# Designing a nanobody against a HicB family antitoxin

The target is a type II toxin-antitoxin system HicB family antitoxin from Candidatus Woesebacteria.

Target sequence: MSKIKPTKILHFNVLFEQDEDGYFVATVSNIPGCYTQGKTLEEAKQRIKEAIKVCLKDEKSCKRLEKIQRPNFIGFENITVQYA

Starting nanobody, numbered sequentially along the chain: QVQLVESGGGLVQAGGSLKVSCAASGRGASRLPLAWFRQAPGKEREFVSGIIYGGGAGYADSVKGRFTISRDNTKNTVSLQMDSLKPEDTAVYYCAASDIFIPSPRWKELIDYWGQGTQVTVSS

Here is the predicted structure of the unmutated complex.
């Protein structure tokens, strides 16, 4: 049996937020400036995947992103600070 | 459904300044990321500058320090102030809008709306 050659698998940290008007905003920490929005979370998820794939078609961006593919993601926290 | 109308193009001498503007209208236009692209004769359309609703801005390396993008959310307009202009800046400048913004020349593949363009000519 011939081996199936693996597809490259890259990992990206995506932050989803909802703005004051109810739009879902997605940003990618591994790609500074990458931004999407959608009326639903599913739209924002689909669009951020598309945006990342387009970034990867740029050879310079792809090489840079492959080099930084080793983040150990732990999580995000919402920390509240009372301020006068 | 979103319409983009550019204005402010023209002829200017090298070293001079020019401001181009884009008015965005239509349903869903108020919060879209907006950008400027340009296309010189015989070249591919290239990213110049973009701005998101919250004011975060990005620039192509070739224009950093010379061009400034700004956005007026009340009028739903984006402007590009172009200083220290060079003959190499001669191009048709296009306003663009998308639900997606990426820091890549390939962003043009994701643009949902384009304006008609405004000519900027920089004479030597």

Every structure here, and every gain, loss or tie in binding, is computed rather than measured.

## The CDR3 loop and the CDR1 salt bridge

In the starting binder, R31 forms a salt bridge with target D21, while I100, I102 and R106 lie along the target's helical stretch from R47 to D58. Do the replacements R31N, I100F, I102V and R106D reduce predicted binding?

Result: Yes, they reduce it, and the starting design stays. The variant has no reliable modelled placement. Losing the salt bridge and putting an acid near target D58 could both hurt, but no replacement is tested alone.

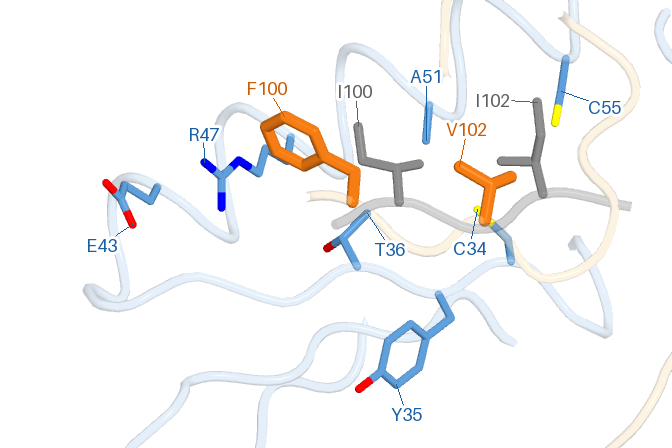
I100F and I102V overlaid on the earlier pose near target T36, R47, A51 and C55, with old side chains gray, new ones orange and target residues blue. Each close-up shows one of several predicted models, with close polar atoms joined by dashes; the text goes by what most predictions agree on, which may be fewer bonds.

Binder D99 makes a backbone hydrogen bond with target Q37 and a salt bridge with target R47. Its neighbour I100 rests against target T36, R47 and A51. How does the variant with D99N and I100P stack up against the best design so far?

Result: Behind it in predicted binding, so it is dropped. Its contacts are uncertain, but asparagine lacks the charge for a salt bridge, and proline may distort the backbone beside the target strand.

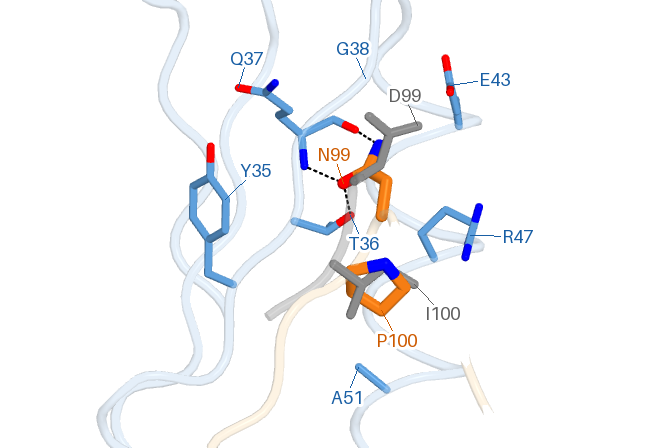
D99N and I100P beside target T36, Q37, R47 and A51.

Binder L110 leans on E50 and V54 of the target helix. Would you expect L110E to help the binder engage the target?

Result: No, it is predicted to hinder engagement, and leucine stays. No clear pose emerges. Glutamate probably gives up hydrophobic contact with target V54 while bringing a like charge close to target E50.

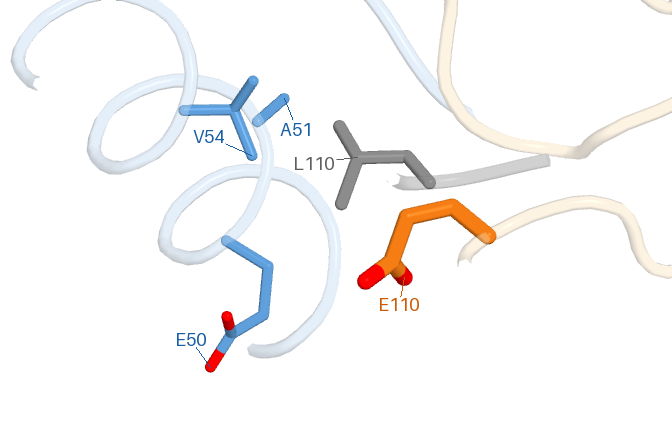
L110E facing target E50, A51 and V54.

Binder R31 pairs with target D21, and binder P103 nestles against target loop residues I31 and C34. Do R31T and P103H make the binder stickier?

Result: No, it is predicted to be less sticky, and neither is kept. The complex cannot be modelled with confidence. Either the lost charge pair or a poor fit of the larger, polar histidine could be responsible.

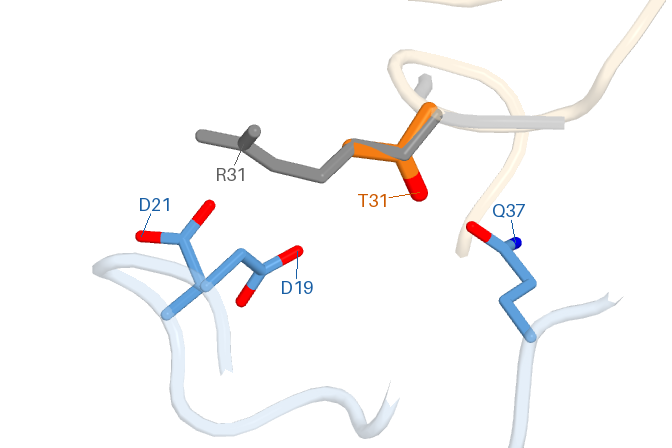
R31T overlaid on the earlier pose near target D19, D21 and Q37.

Binder R31 reaches target D21, I100 meets target T36, R47 and A51, and binder R106 and L110 share target V54. Is the combination R31P, I100R, R106T and L110S expected to enhance or reduce affinity?

Result: It is expected to reduce affinity and is set aside. With no dependable pose, one can only infer that shorter side chains uncover the helix, or that the new arginine repels target R47.

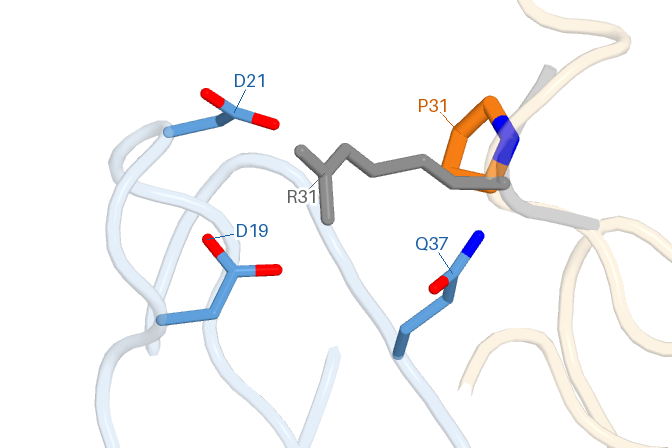
R31P overlaid on the earlier pose beside target D19, D21 and Q37.

## The target helix and nearby loops

Binder L32 only grazes target Q37, whereas I102 sits against target A51, V54 and C55. Is the variant with L32S and I102L a stronger binder than the best design so far, or a weaker one?

Result: Neither; it is predicted to bind equivalently and is not adopted. S32 still grazes target Q37, and L102 trades target A51 for C34. Binder D112 takes over the salt bridge to target R47 from D99. Binder F101 and E109 gain packing with target Y35 and V54 respectively, while P103 loses target I31. These shifts may roughly cancel.

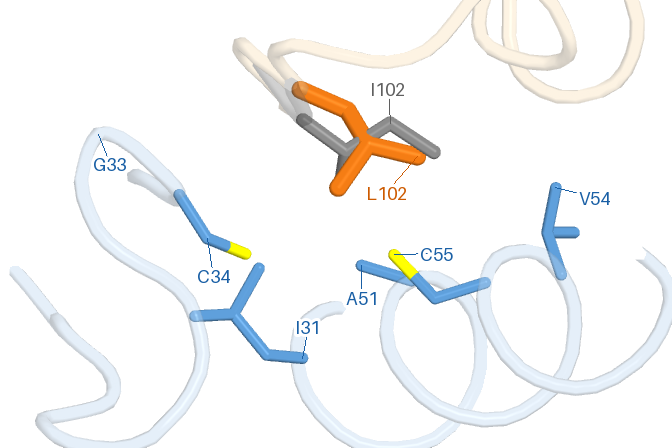
I102L among target C34, A51, V54 and C55.

Binder I52 touches target Y35, P103 meets target I31 and C34, and R106 lies across target V54, K57 and D58. Binder P105 has no lasting contact. Do I52L, P103A, P105S and R106Q reduce predicted binding?

Result: Yes, they reduce it, so the starting design remains. The variant's placement is unresolved. Removing two prolines may loosen CDR3, though the other replacements could also contribute.

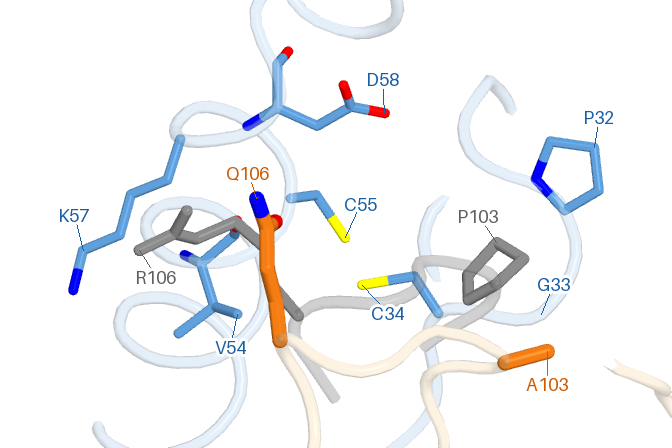
R106Q and P103A near target C34, V54, K57 and D58.

Binder Y53, in CDR2, has no regular partner on the target, while R106 contacts target V54, K57 and D58. How does the variant with Y53R and R106L compare with the best design so far?

Result: It is ahead in predicted binding, and both replacements are carried forward. R53 forms a salt bridge with target D21, and L106 rests on target K57 and D58. Binder R31 also gains a hydrogen bond to target Q37, and F101 gains packing with target Y35. Positive charge plausibly suits the acidic loop better than a spot beside target K57, but the two effects cannot be separated.

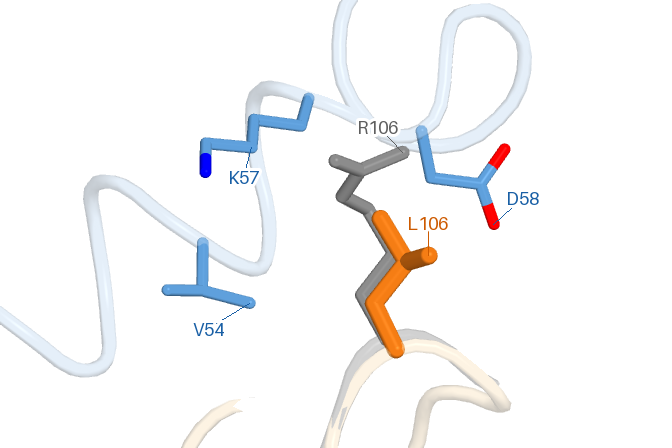
R106L alongside target V54, K57 and D58.

Binder L110 still lies against target E50 and V54. Would you expect L110W to help engagement?

Result: No, it is predicted to hinder engagement severely, and leucine is retained. No convincing pose is found, and tryptophan may simply be too bulky. Together with L110E, this suggests a need for a medium-sized nonpolar side chain.

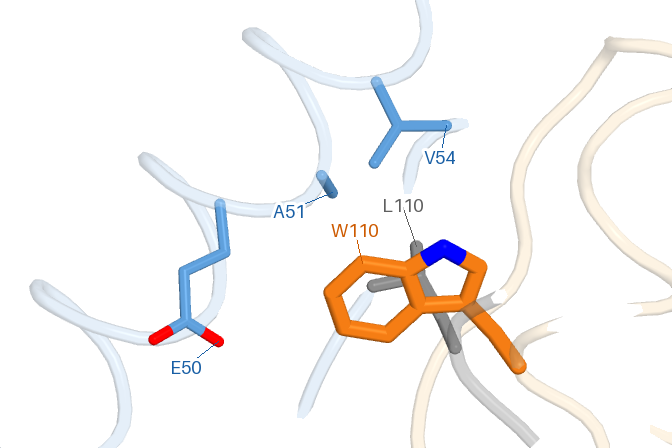
L110W next to target E50, A51 and V54.

Binder D99 holds target Q37 and R47, I102 and L110 flank target V54, and S104 brushes target D58. Do D99E, I102K, S104N and L110N make the binder stickier?

Result: No, it is predicted to be far less sticky, and the set is discarded. The new contacts are unclear. A likely cost is putting charged or polar groups where two hydrophobic side chains covered the helix.

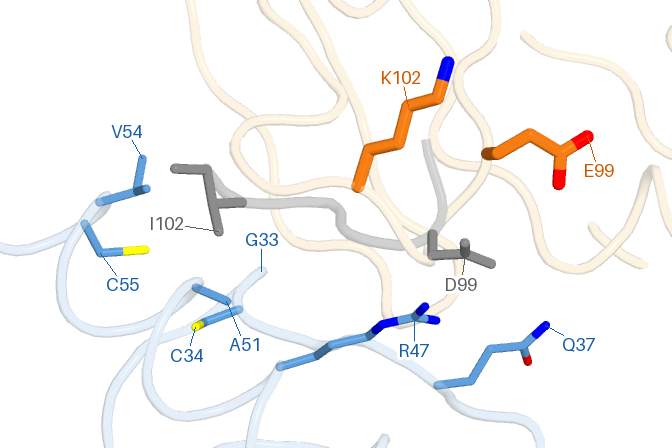
D99E and I102K near target Q37, R47, V54 and C55.

## The target strand from Y35 to Q37 and its surroundings

Binder F101 touches target G33 and Y35 and shares a backbone hydrogen bond with the latter. P103 fits against target I31 and C34. Are F101L and P103L together expected to enhance or reduce affinity?

Result: They are expected to reduce it and are not kept. The pose is uncertain. Both replacements are nonpolar, so altered shape or lost proline rigidity is a plausible cause.

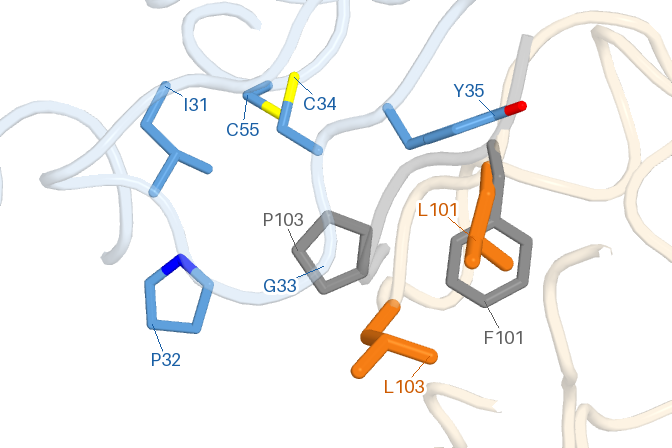
F101L and P103L by target I31, G33, C34 and Y35.

Binder D99 bonds with target Q37 and R47, and I100 presses on target T36, R47 and A51. Which better describes the variant with D99L and I100L: stronger than the best design so far, or weaker?

Result: Much weaker in predicted binding, so it is dropped. No trustworthy pose is available. Leucine at 99 cannot form the salt bridge, and different branching at 100 may add to the loss.

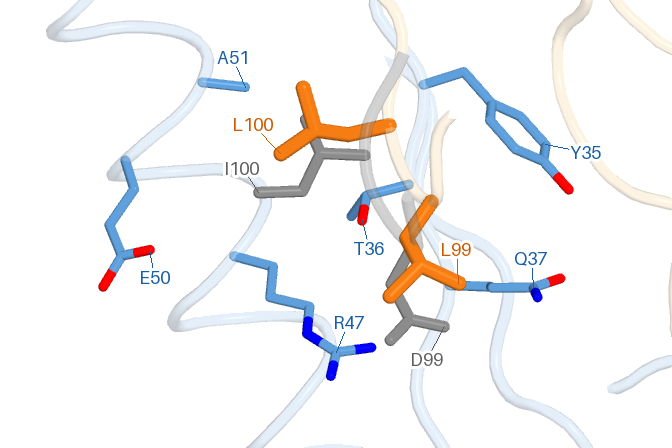
D99L and I100L against target T36, Q37, R47 and A51.

Binder F101 lies against target G33 and Y35, pairing its backbone with that of Y35. Does F101V reduce predicted binding?

Result: No, it increases it, and valine is carried forward. V101 gives up target G33 but keeps both the hydrogen bond and the packing with target Y35, while binder L106 gains contact with target V54. Beta-branched valine favors an extended backbone, which may steady the pairing with the strand.

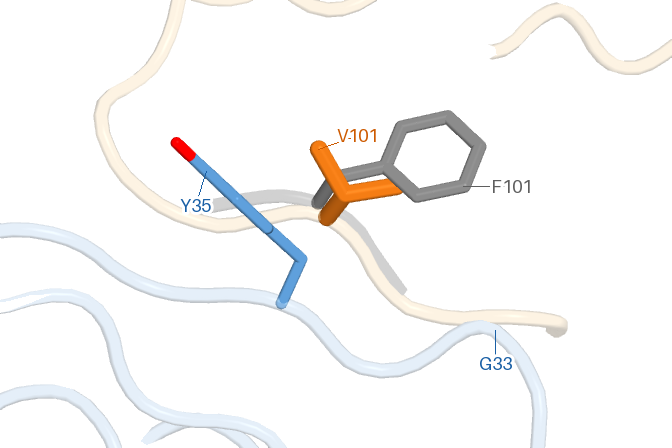
F101V beside target G33 and Y35.

Binder L32 skims target Q37, I100 contacts target T36, R47 and A51, P103 meets target I31, G33 and C34, and L106 covers target V54, K57 and D58. How does the variant with L32R, I100Y, P103L and L106K stack up against the best design so far?

Result: Far behind it in predicted binding, and none is retained. It cannot be placed reliably. Larger residues at 100 and 103 may crowd the interface, and lysine may repel target K57.

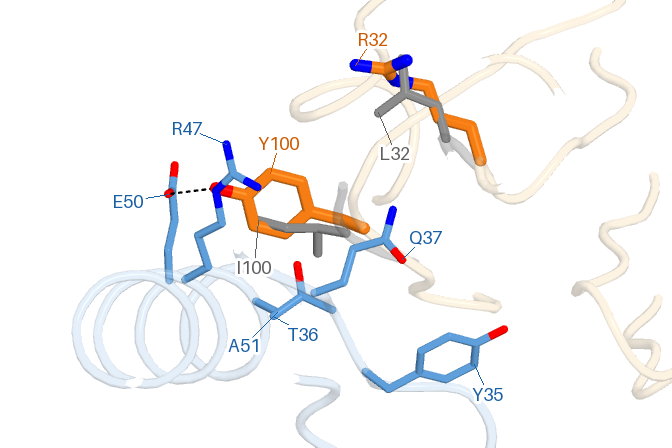
I100Y and L32R near target T36, Q37, R47 and A51.

Binder D99 hydrogen bonds to target Q37 and pairs its charge with target R47. Would you expect D99E alone to help engagement?

Result: No, predicted engagement seems unaffected, so the best design so far is unchanged. E99 loses some packing with target Q37 but preserves the hydrogen bonds and salt bridge. Charge appears to matter more than length here.

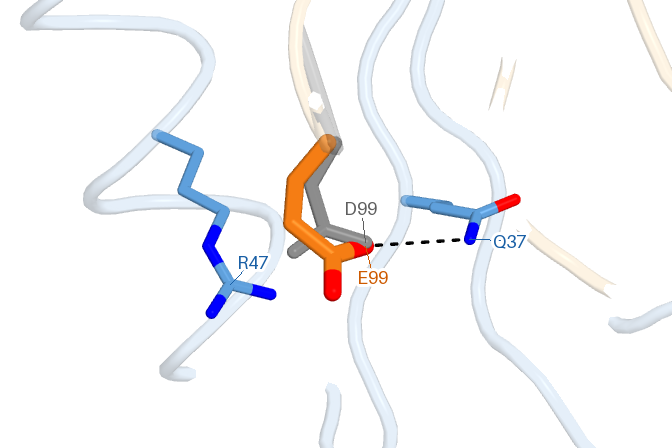
D99E with target Q37 and R47.

Binder P33 rests on target Y35 and D99 engages target Q37 and R47, while binder G28 and A57 make no consistent contact. Do G28T, P33A, A57T and D99E make the binder stickier?

Result: Yes, it is predicted to be stickier, and all four are carried forward. T28 and A33 lightly touch target Y23 and Y35 respectively, and T57 still lacks a steady partner. E99 moves its backbone hydrogen bond to target T36, keeping another bond to target Q37 and the salt bridge. Binder R31 gains packing with target Q37. Since D99E alone is neutral, the gain probably involves the other replacements, perhaps through a shift in CDR1.

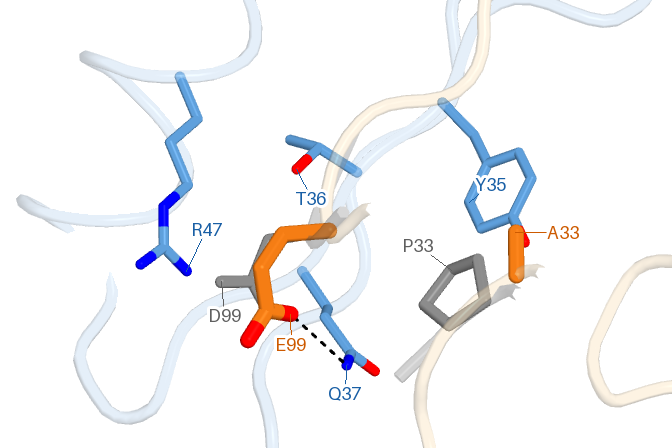
D99E and P33A near target Y35, T36, Q37 and R47.

Binder V101 meets target Y35 through packing and a backbone hydrogen bond. Is V101K expected to enhance or reduce affinity?

Result: It is expected to reduce affinity sharply, so valine stays. K101 keeps both interactions, and binder R53 even adds a salt bridge with target D19, so the contacts do not explain the loss. Partly burying a charge is one possible cost.

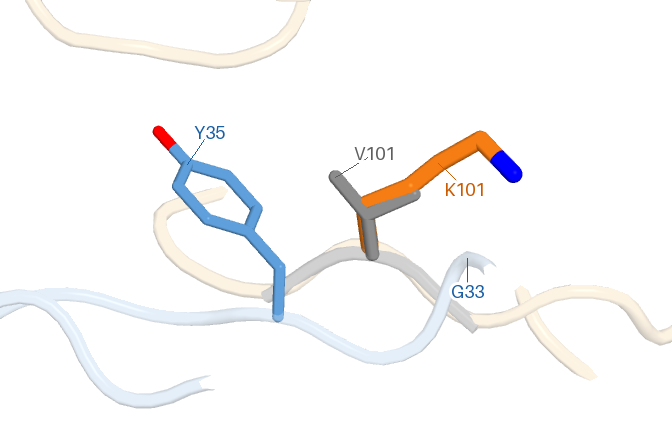
V101K next to target G33 and Y35.

## The whole interface

The best design overall carries G28T, P33A, Y53R, A57T, D99E, F101V and R106L. It is predicted to bind far better than the start, with moderate confidence in its modelled interface.

Final sequence: QVQLVESGGGLVQAGGSLKVSCAASGRTASRLALAWFRQAPGKEREFVSGIIRGGGTGYADSVKGRFTISRDNTKNTVSLQMDSLKPEDTAVYYCAASEIVIPSPLWKELIDYWGQGTQVTVSS

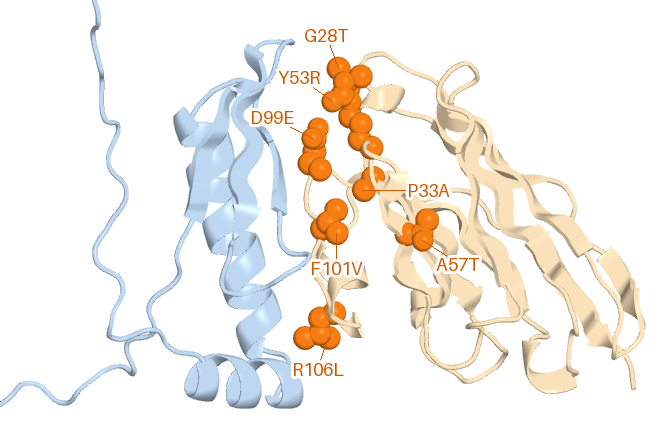
The final complex, with the target pale blue, the binder pale orange and side chains that differ from the start as orange spheres.

The predictions favor a CDR3 that covers the target helix with medium-sized aliphatic side chains at binder positions 100, 102, 106 and 110. They favor valine at 101, paired with target Y35, and keeping proline at 103 against the target loop around C34. The evidence for 100, 102, 103 and 106 comes only from combined replacements.

Around this core, the predictions favor complementary charges: an acid at binder 99 for target R47, and arginines at binder 31 and 53 for the target's D19 and D21 patch. Binder E109 pairs with target K57 in the model, though it is never varied.

The clearest things to avoid are lysine at binder 101 and glutamate or tryptophan at 110, each of which lowers predicted binding on its own. Combinations that remove the acid at 99, replace R31, I100 or P103, or put a charge at 102 are also disfavored.